A nanobody against a DUF1579 domain-containing protein

Target, a DUF1579 domain-containing protein from Sphingomonadales: MNDPLDLNGVWYGRYDSRVEPQDNSFIALIEELGGALSGTISEPDGDGGIRRATISGRRTGQALYFVKQYSGLWTHAVQYSGRVDGEGLVVSGTWNLDWLTGGFEMQREKFSEEELEEDFEVEVVEPINLI

Starting nanobody (VHH): QVQLVESGGGSVQAGGSLRLSCAASGSTSGLIMAAWFRQAPGKGREGVAVILLIIRYRDAVKGRFTISQDNAKNTLYLQMNSLKPEDTAMYYCAAQSFSNFTPSGTLSERMAYWGQGTQVTVSS

Co-folded model of the target and the binder:
Amino acid sequence: MNDPLDLNGVWYGRYDSRVEPQDNSFIALIEELGGALSGTISEPDGDGGIRRATISGRRTGQALYFVKQYSGLWTHAVQYSGRVDGEGLVVSGTWNLDWLTGGFEMQREKFSEEELEEDFEVEVVEPINLI
Amino acid sequence: QVQLVESGGGSVQAGGSLRLSCAASGSTSGLIMAAWFRQAPGKGREGVAVILLIIRYRDAVKGRFTISQDNAKNTLYLQMNSLKPEDTAMYYCAAQSFSNFTPSGTLSERMAYWGQGTQVTVSS
């Protein structure tokens, strides 16, 4: 059974933050199995490097929730609640960390060359890690 | 600033193998996307393989080419097996930092850093 709303894939996102108002982008690799969400998030760390976190959560219908757990020097976790649109292309919602909150949105990553006459084959393998 | 330098190109007979290398130097810790492109004479540049958390290959090379990376050496590789005359092209390494990343545009338009290219020639 194909679920057009499942979140498997690579996502590009942005979130609102008063603490770090610039460069609030992220890239997520999400796996979904039976509504359970897992994966990783990569973010700019402000020093030209990349900060990473893991995610875990659940999706039911269009509604979803996940916790982004930082690793390394950062150890806090951020709660995300949102909805995927009816086409399975955009997720939007809110994040929460203690008393802080903001919005987020992420869109499914696509390469425009895959929309032309020559398609890439998609394989899920290890992420690039130059750090 | 990131510099990319390709090596490993050359002439081989059909059925042969080559391994291309792309050494990255400079501010490499922020790179999030890397790819190999190729351009045959009289044709446009086309993507061959890309890494952005997952690996994607052009259909024509899937099963024959393998993109990989060695983070300790800041080097991207393209292992090319079972080479065919139609693989003849100038091969380019390209990369993009997270700070410059955008989800829009063609794959080539989304790359900030490019190598000079290395020629691969496959004779029948």

The site on the target combined nonpolar and acidic surfaces. Its strands presented Val10, Tyr12, Ile27, Leu29, Pro44 and Ile50, and a loop carried Asp45 and Asp47. Toward the C terminus, a glutamate-rich stretch containing Phe111 led into a tail ending in Ile128, Asn129, Leu130 and Ile131. The starting binder engaged the target mainly through CDR2 and CDR3, while CDR1 and the framework met the tail.

All structures and binding outcomes described here were computed, and none was measured. Each trial altered the best design up to that point, called the parent, and was compared with it.

Trial 1. The substitution L107R replaced a CDR3 leucine that lay against target Phe111 and Glu113. Predicted affinity fell sharply, and the parent was retained. The variant could not be placed reliably on the target. Although arginine might have paired with a nearby glutamate, the result suggested that a compact nonpolar side chain was more useful beside the phenylalanine ring.

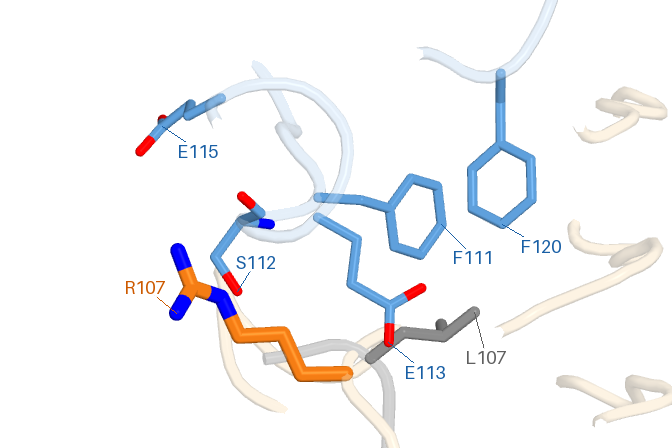
L107R laid onto the parent's pose near target Phe111, Glu113 and Glu115, with the old side chain in gray, the new one in orange and target residues in blue. Each close-up shows one of several predicted models, with close polar atoms joined by dashes; a bond that most other predictions lack is treated as absent in the text.

Trial 2. In CDR1, I32S changed an isoleucine that only grazed target Ile27, Ile50 and Ile128. This amounted to a large loss for modelled binding, and it was discarded. No dependable binding geometry emerged. Such light contacts hardly explained the size of the loss, so the isoleucine may also have supported the shape of its own loop.

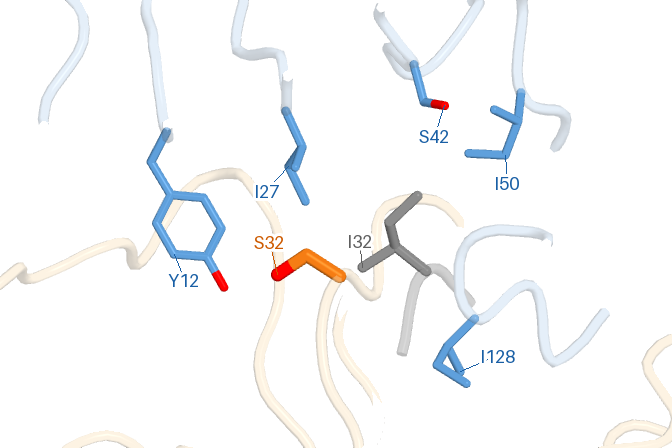
I32S with target Tyr12, Ile27, Ile50 and Ile128.

Trial 3. S29T added a methyl group to a CDR1 serine in marginal contact with target Gly48, Ile50 and Ile131. Computed affinity was essentially unaltered, and the parent stood. Thr29 formed a hydrogen bond to the backbone of target Gly48 and rested against Ile131. These contacts apparently gave little net benefit, perhaps because the hydrogen bond merely replaced one to water.

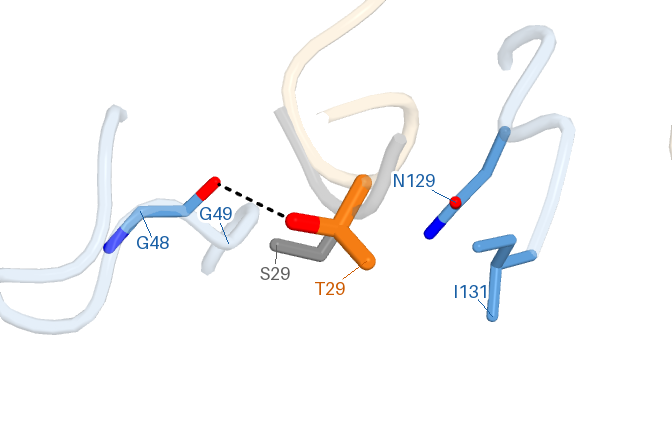
S29T with target Gly48, Gly49, Asn129 and Ile131.

Trial 4. L53I exchanged a CDR2 leucine for its isomer at a position that touched target Val10, Ile27, Leu29 and Pro127. Relative to the parent, the variant was predicted to bind worse, and it was set aside. Ile53 kept target Ile27 and Leu29 but lost Val10 and Pro127. Isoleucine branches closer to the backbone than leucine, and that shape probably fitted less well here despite its similar hydrophobicity.

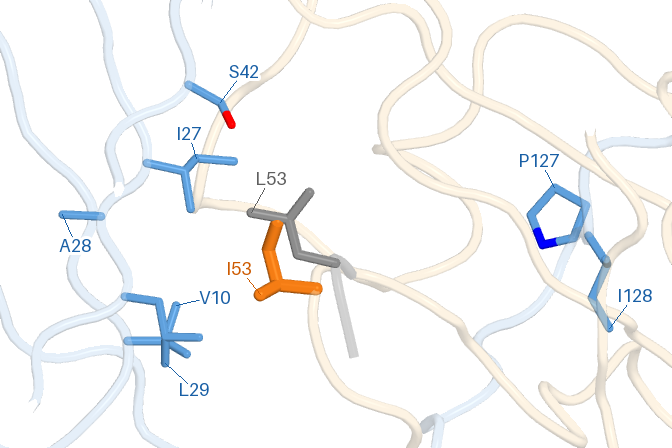
L53I with target Val10, Ile27, Leu29 and Pro127.

Trial 5. F101I removed a CDR3 aromatic ring that rested on target Tyr12 and Ile27. With this substitution the complex was expected to form about as readily, so the parent remained. Ile101 reached the same partners, while binder Leu52 gained packing against target Tyr12 and binder Arg110 gained a hydrogen bond to it. An aliphatic side chain, with these adjustments nearby, seemed able to stand in for the ring.

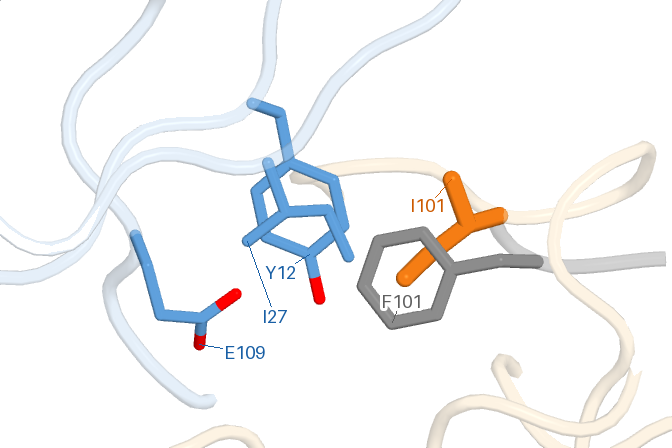
F101I with target Tyr12, Ile27 and Glu109.

Trial 6. A34V in CDR1 was combined with S108Y in CDR3. The alanine had brushed target Ile128, and the serine had brushed target Glu113. Predicted affinity stayed about level, and neither substitution was kept. Val34 settled against target Leu130, whereas Tyr108 found no lasting partner on the target. Much of the added bulk therefore appeared to go unused.

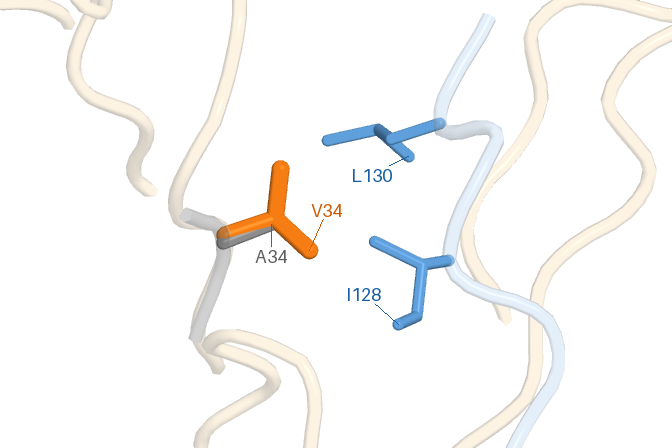
A34V with target Ile128 and Leu130.

Trial 7. I51L and R110Q were made together. Ile51 in CDR2 had lain against target Ile128, while Arg110 in CDR3 had formed a salt bridge with target Glu109 and a hydrogen bond to the backbone of target Lys110. The pair represented a loss for computed binding and was dropped. Leu51 preserved the Ile128 contact, but Gln110 gave up both polar interactions and leaned on target Phe111. Loss of the charge pair was the likelier cause, although the substitutions were not tested separately.

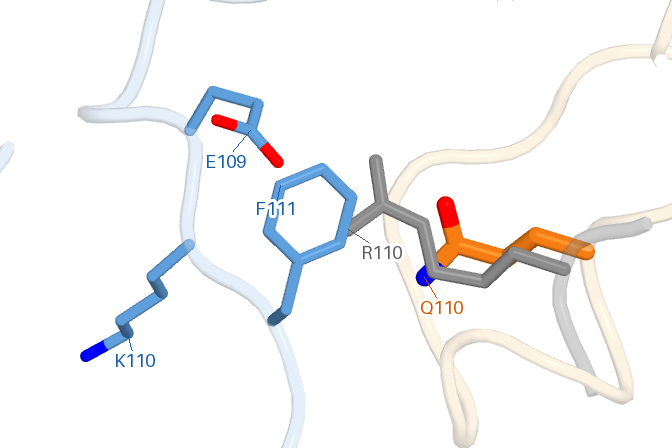
R110Q with target Glu109, Lys110 and Phe111.

Trial 8. M33L in CDR1 accompanied Y57W in CDR2. Met33 had made only slight contact with target Phe111, as had Tyr57 with target Asp119 and Glu123. Modelled affinity was severely compromised, and the parent was kept. The variant had no well-defined placement, and the earlier contacts did not explain why. Either the branched leucine or the larger tryptophan could have disturbed the binder's own packing.

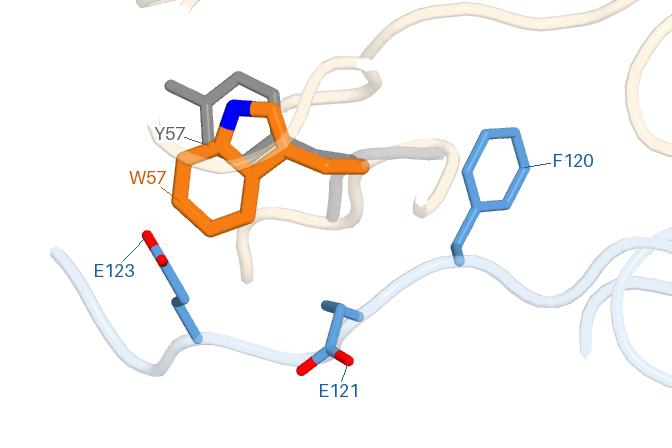
Y57W laid onto the parent's pose, with target Phe120, Glu121 and Glu123.

Trial 9. R58Y changed a CDR2 arginine with no persistent target contact, and F98R changed a CDR3 phenylalanine that covered target Ser25, Phe26, Ile27, Ser42, Glu43, Pro44 and Ile50. The variant was predicted to bind far worse than the parent and was rejected. No reliable model of the complex was obtained. Burying a charge against the isoleucines and proline of this patch was a plausible cause, though a contribution from R58Y could not be excluded.

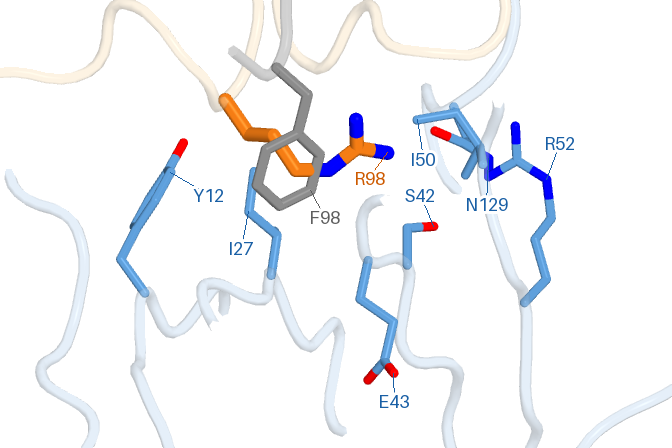
F98R with target Ile27, Ser42, Glu43 and Ile50.

Trial 10. A34P was paired with L53F. Binder Ala34 had lightly touched target Ile128, and binder Leu53 had sat among target Val10, Ile27, Leu29 and Pro127. With both substitutions the complex was expected to form much less readily, and neither went forward. The variant's position on the target was uncertain. Proline, which lacks a backbone amide hydrogen, may have distorted the end of CDR1, or the rigid phenyl ring may have crowded the interface.

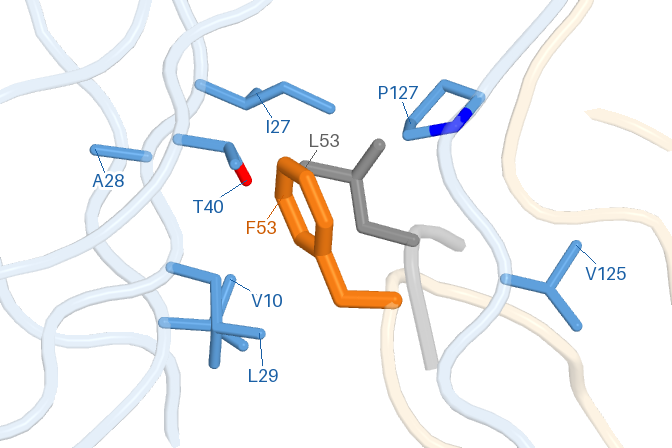
L53F with target Val10, Ile27, Leu29 and Pro127.

Trial 11. F98L placed leucine where the CDR3 ring had spanned target Ser25 to Ile27, Ser42 to Pro44, and Ile50. Predicted affinity rose sharply, and this variant became the parent. Leu98 held target Ile27, Ser42, Glu43, Pro44 and Ile50 while releasing Ser25 and Phe26, and binder Pro103 gained contact with target Gln107. A smaller side chain that remained nonpolar probably let CDR3 seat more comfortably, even though it covered less of the patch.

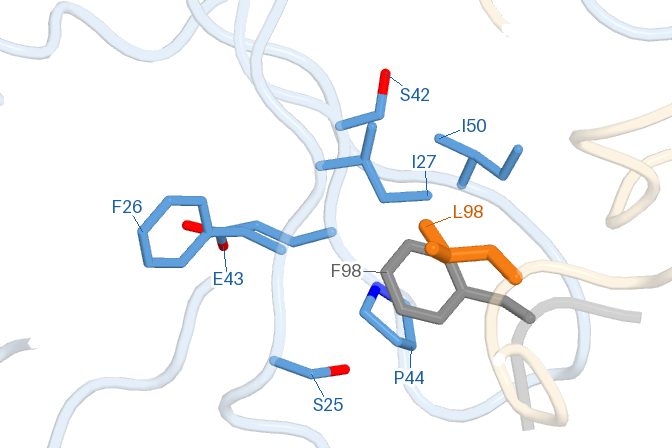
F98L with target Ser25, Phe26, Ile27, Ser42, Glu43, Pro44 and Ile50.

Trial 12. L31I altered a CDR1 leucine that, in the new parent, only skimmed target Ile50 and Ile128. It made little difference to modelled binding and was not adopted. Ile31 stayed in loose contact with those residues and with target Asn129, while binder Ile32 lost its packing against target Ile27. So loose a contact presumably did little to distinguish the two isomers.

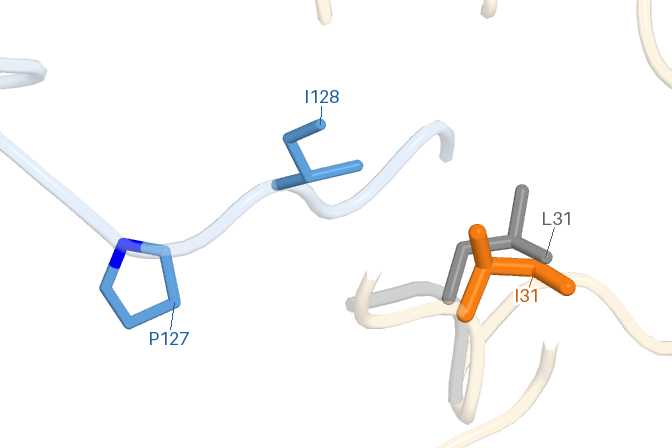
L31I with target Pro127 and Ile128.

Trial 13. L31R and L98V changed both the CDR1 leucine near target Ile50 and Ile128 and the CDR3 leucine seated on target Ile27, Ser42 to Pro44, and Ile50. Computed affinity was greatly reduced, leaving the parent in place. No trustworthy binding geometry was found. Valine may have been too short for its patch, or arginine unsuited to its nonpolar neighbours, and the trial could not separate these effects.

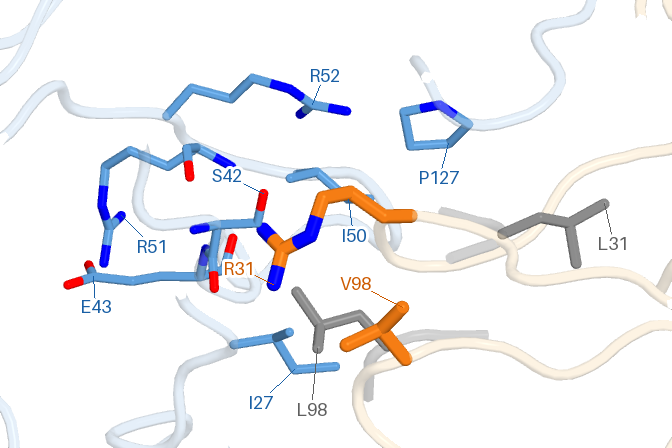
L98V and L31R laid onto the parent's pose, with target Ile27, Ser42, Glu43, Ile50 and Pro127.

Trial 14. S29R and D59R introduced arginines into CDR1 and CDR2. Ser29 had been in faint contact with target Gly48, Gly49, Ile50 and Asn129, and Asp59 with target Glu117. The variant was predicted to bind better than the parent, and both substitutions were carried forward. Arg29 formed a salt bridge with target Asp45, donated a hydrogen bond to the backbone of Asp47 and lay along Gly49. Arg59 rested against target Glu117 and formed a salt bridge with it. Elsewhere, binder Thr28 met target Ile131, binder Leu53 made a backbone hydrogen bond with target Val124, and binder Arg56 paired with target Glu118. Better charge complementarity was the likely reason, with each arginine's share unknown.

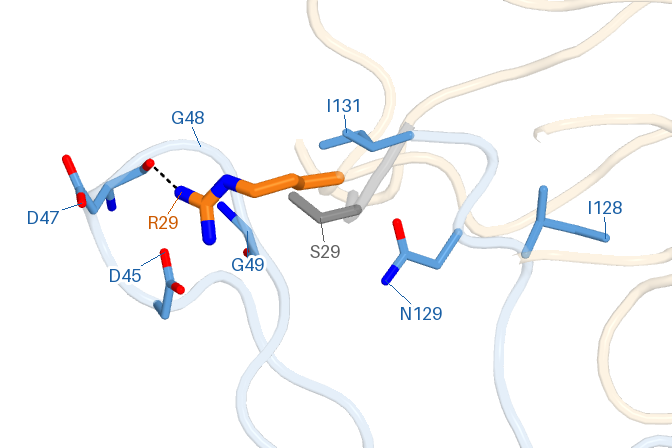
S29R with target Asp45, Asp47, Gly48 and Gly49.

Trial 15. L53E and R56Y both lay in CDR2. Leu53 had contacted target Val10, Ile27 and Leu29 and shared a backbone hydrogen bond with Val124. Arg56 had lain against target Phe111, Glu117 and Glu118, forming a salt bridge with the last. With these substitutions the complex was expected to form more readily, and the variant became the parent. Glu53 retained only target Ile27 and Leu29. Tyr56 lost the salt bridge but kept the packing, extended it to target Lys110 and made a hydrogen bond to the backbone of target Glu109. The tyrosine's fit may have outweighed the cost of a carboxylate beside nonpolar residues, but neither substitution was examined alone.

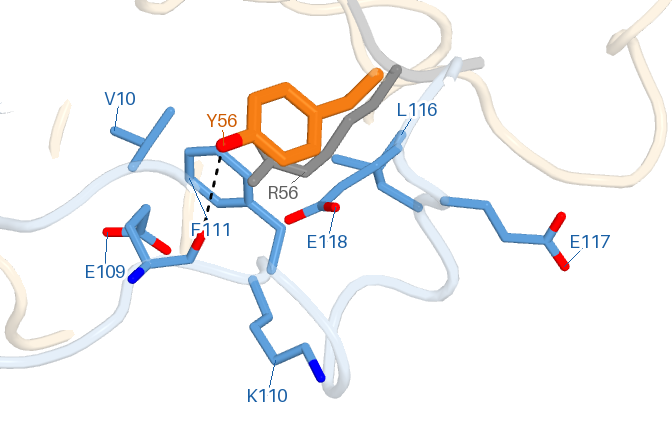
R56Y with target Glu109, Lys110, Phe111, Glu117 and Glu118.

Trial 16. I51V shortened the CDR2 isoleucine that rested on target Ile128. Predicted affinity was essentially flat, and the isoleucine was retained. Val51 still reached the same residue, which suggested that the missing methyl group had contributed little.

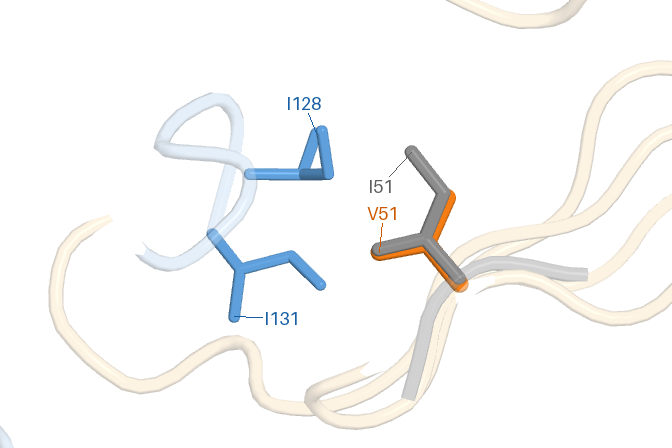
I51V with target Ile128 and Ile131.

Trial 17. R29H was combined with P103Y. Arg29 in CDR1 had engaged target Asp45, Asp47 and Gly49, and Pro103 in CDR3 had sat against target Tyr12 and Gln107. The result was a loss for modelled binding, and the parent stood. His29 made a hydrogen bond to the backbone of target Gly48 and touched Gly48, Gly49 and Ile131, but lacked the salt bridge. Tyr103 kept the proline's partners, adding target Glu109 and a hydrogen bond to the backbone of target Arg108. Binder Thr28, Val50 and Ile55 gained contacts, whereas binder Met33 lost target Phe111 and binder Tyr56 lost target Glu109 and Lys110. The new contacts apparently did not repay the lost charge pair and the loosening around Tyr56, though either substitution could have been responsible.

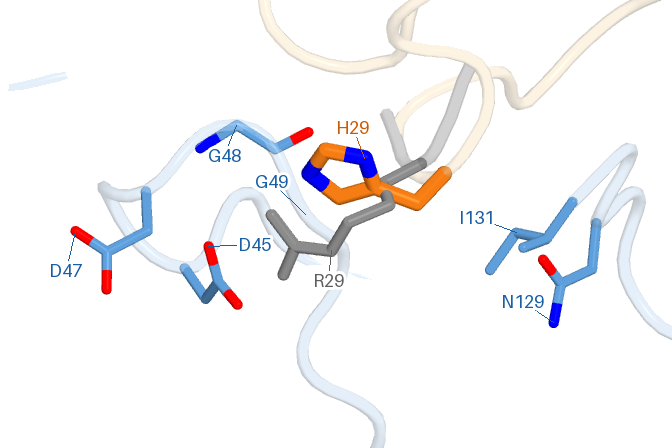
R29H with target Asp45, Asp47, Gly48, Gly49 and Ile131.

The best design overall came from trial 15. It carried S29R, L53E, R56Y, D59R and F98L, had a confidently modelled interface, and was predicted to bind far better than the starting nanobody.

Final sequence: QVQLVESGGGSVQAGGSLRLSCAASGSTRGLIMAAWFRQAPGKGREGVAVILEIIYYRRAVKGRFTISQDNAKNTLYLQMNSLKPEDTAMYYCAAQSLSNFTPSGTLSERMAYWGQGTQVTVSS

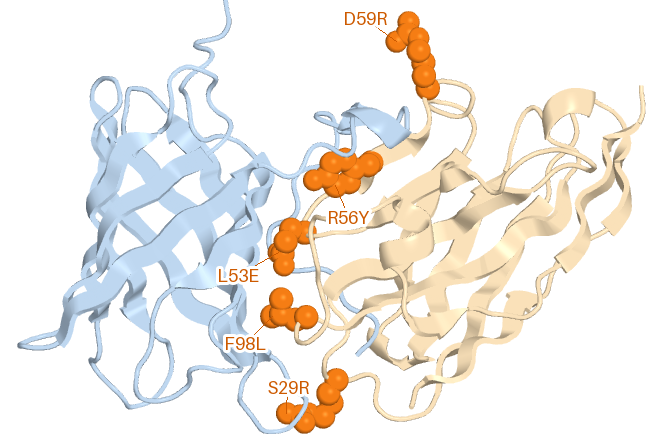
The whole final complex, with the target in pale blue, the binder in pale orange and the side chains that differ from the start as orange spheres.

The predictions favored a binder that covered the target's nonpolar strand surface with side chains of suitable shape. The clearest case was binder position 98, where leucine was much preferred to phenylalanine against target Ser42 to Pro44 and Ile50. They also favored keeping binder Ile32 near target Ile27 and Ile50, and binder Leu107 against target Phe111. Other binder positions were more permissive: 101 accepted isoleucine, 31 isoleucine and 51 valine.

At the acidic parts of the site, the favored designs had binder Arg29, Arg59 and Arg110 facing target Asp45, Glu117 and Glu109, respectively. Binder Tyr56, introduced along with Glu53, combined packing around target Phe111 with a hydrogen bond to the target backbone. All of these preferences rested on paired substitutions and were correspondingly less certain.

The predictions disfavored arginine at binder position 107, serine at 32 and isoleucine at 53, each tested alone. They also disfavored the pairs that placed arginine or valine at 98, removed Arg29 or Arg110, or combined Pro34 with Phe53 or Leu33 with Trp57. Additional contacts alone were a poor guide to predicted binding, which appeared to depend more on matching the shape and charge of each part of the site.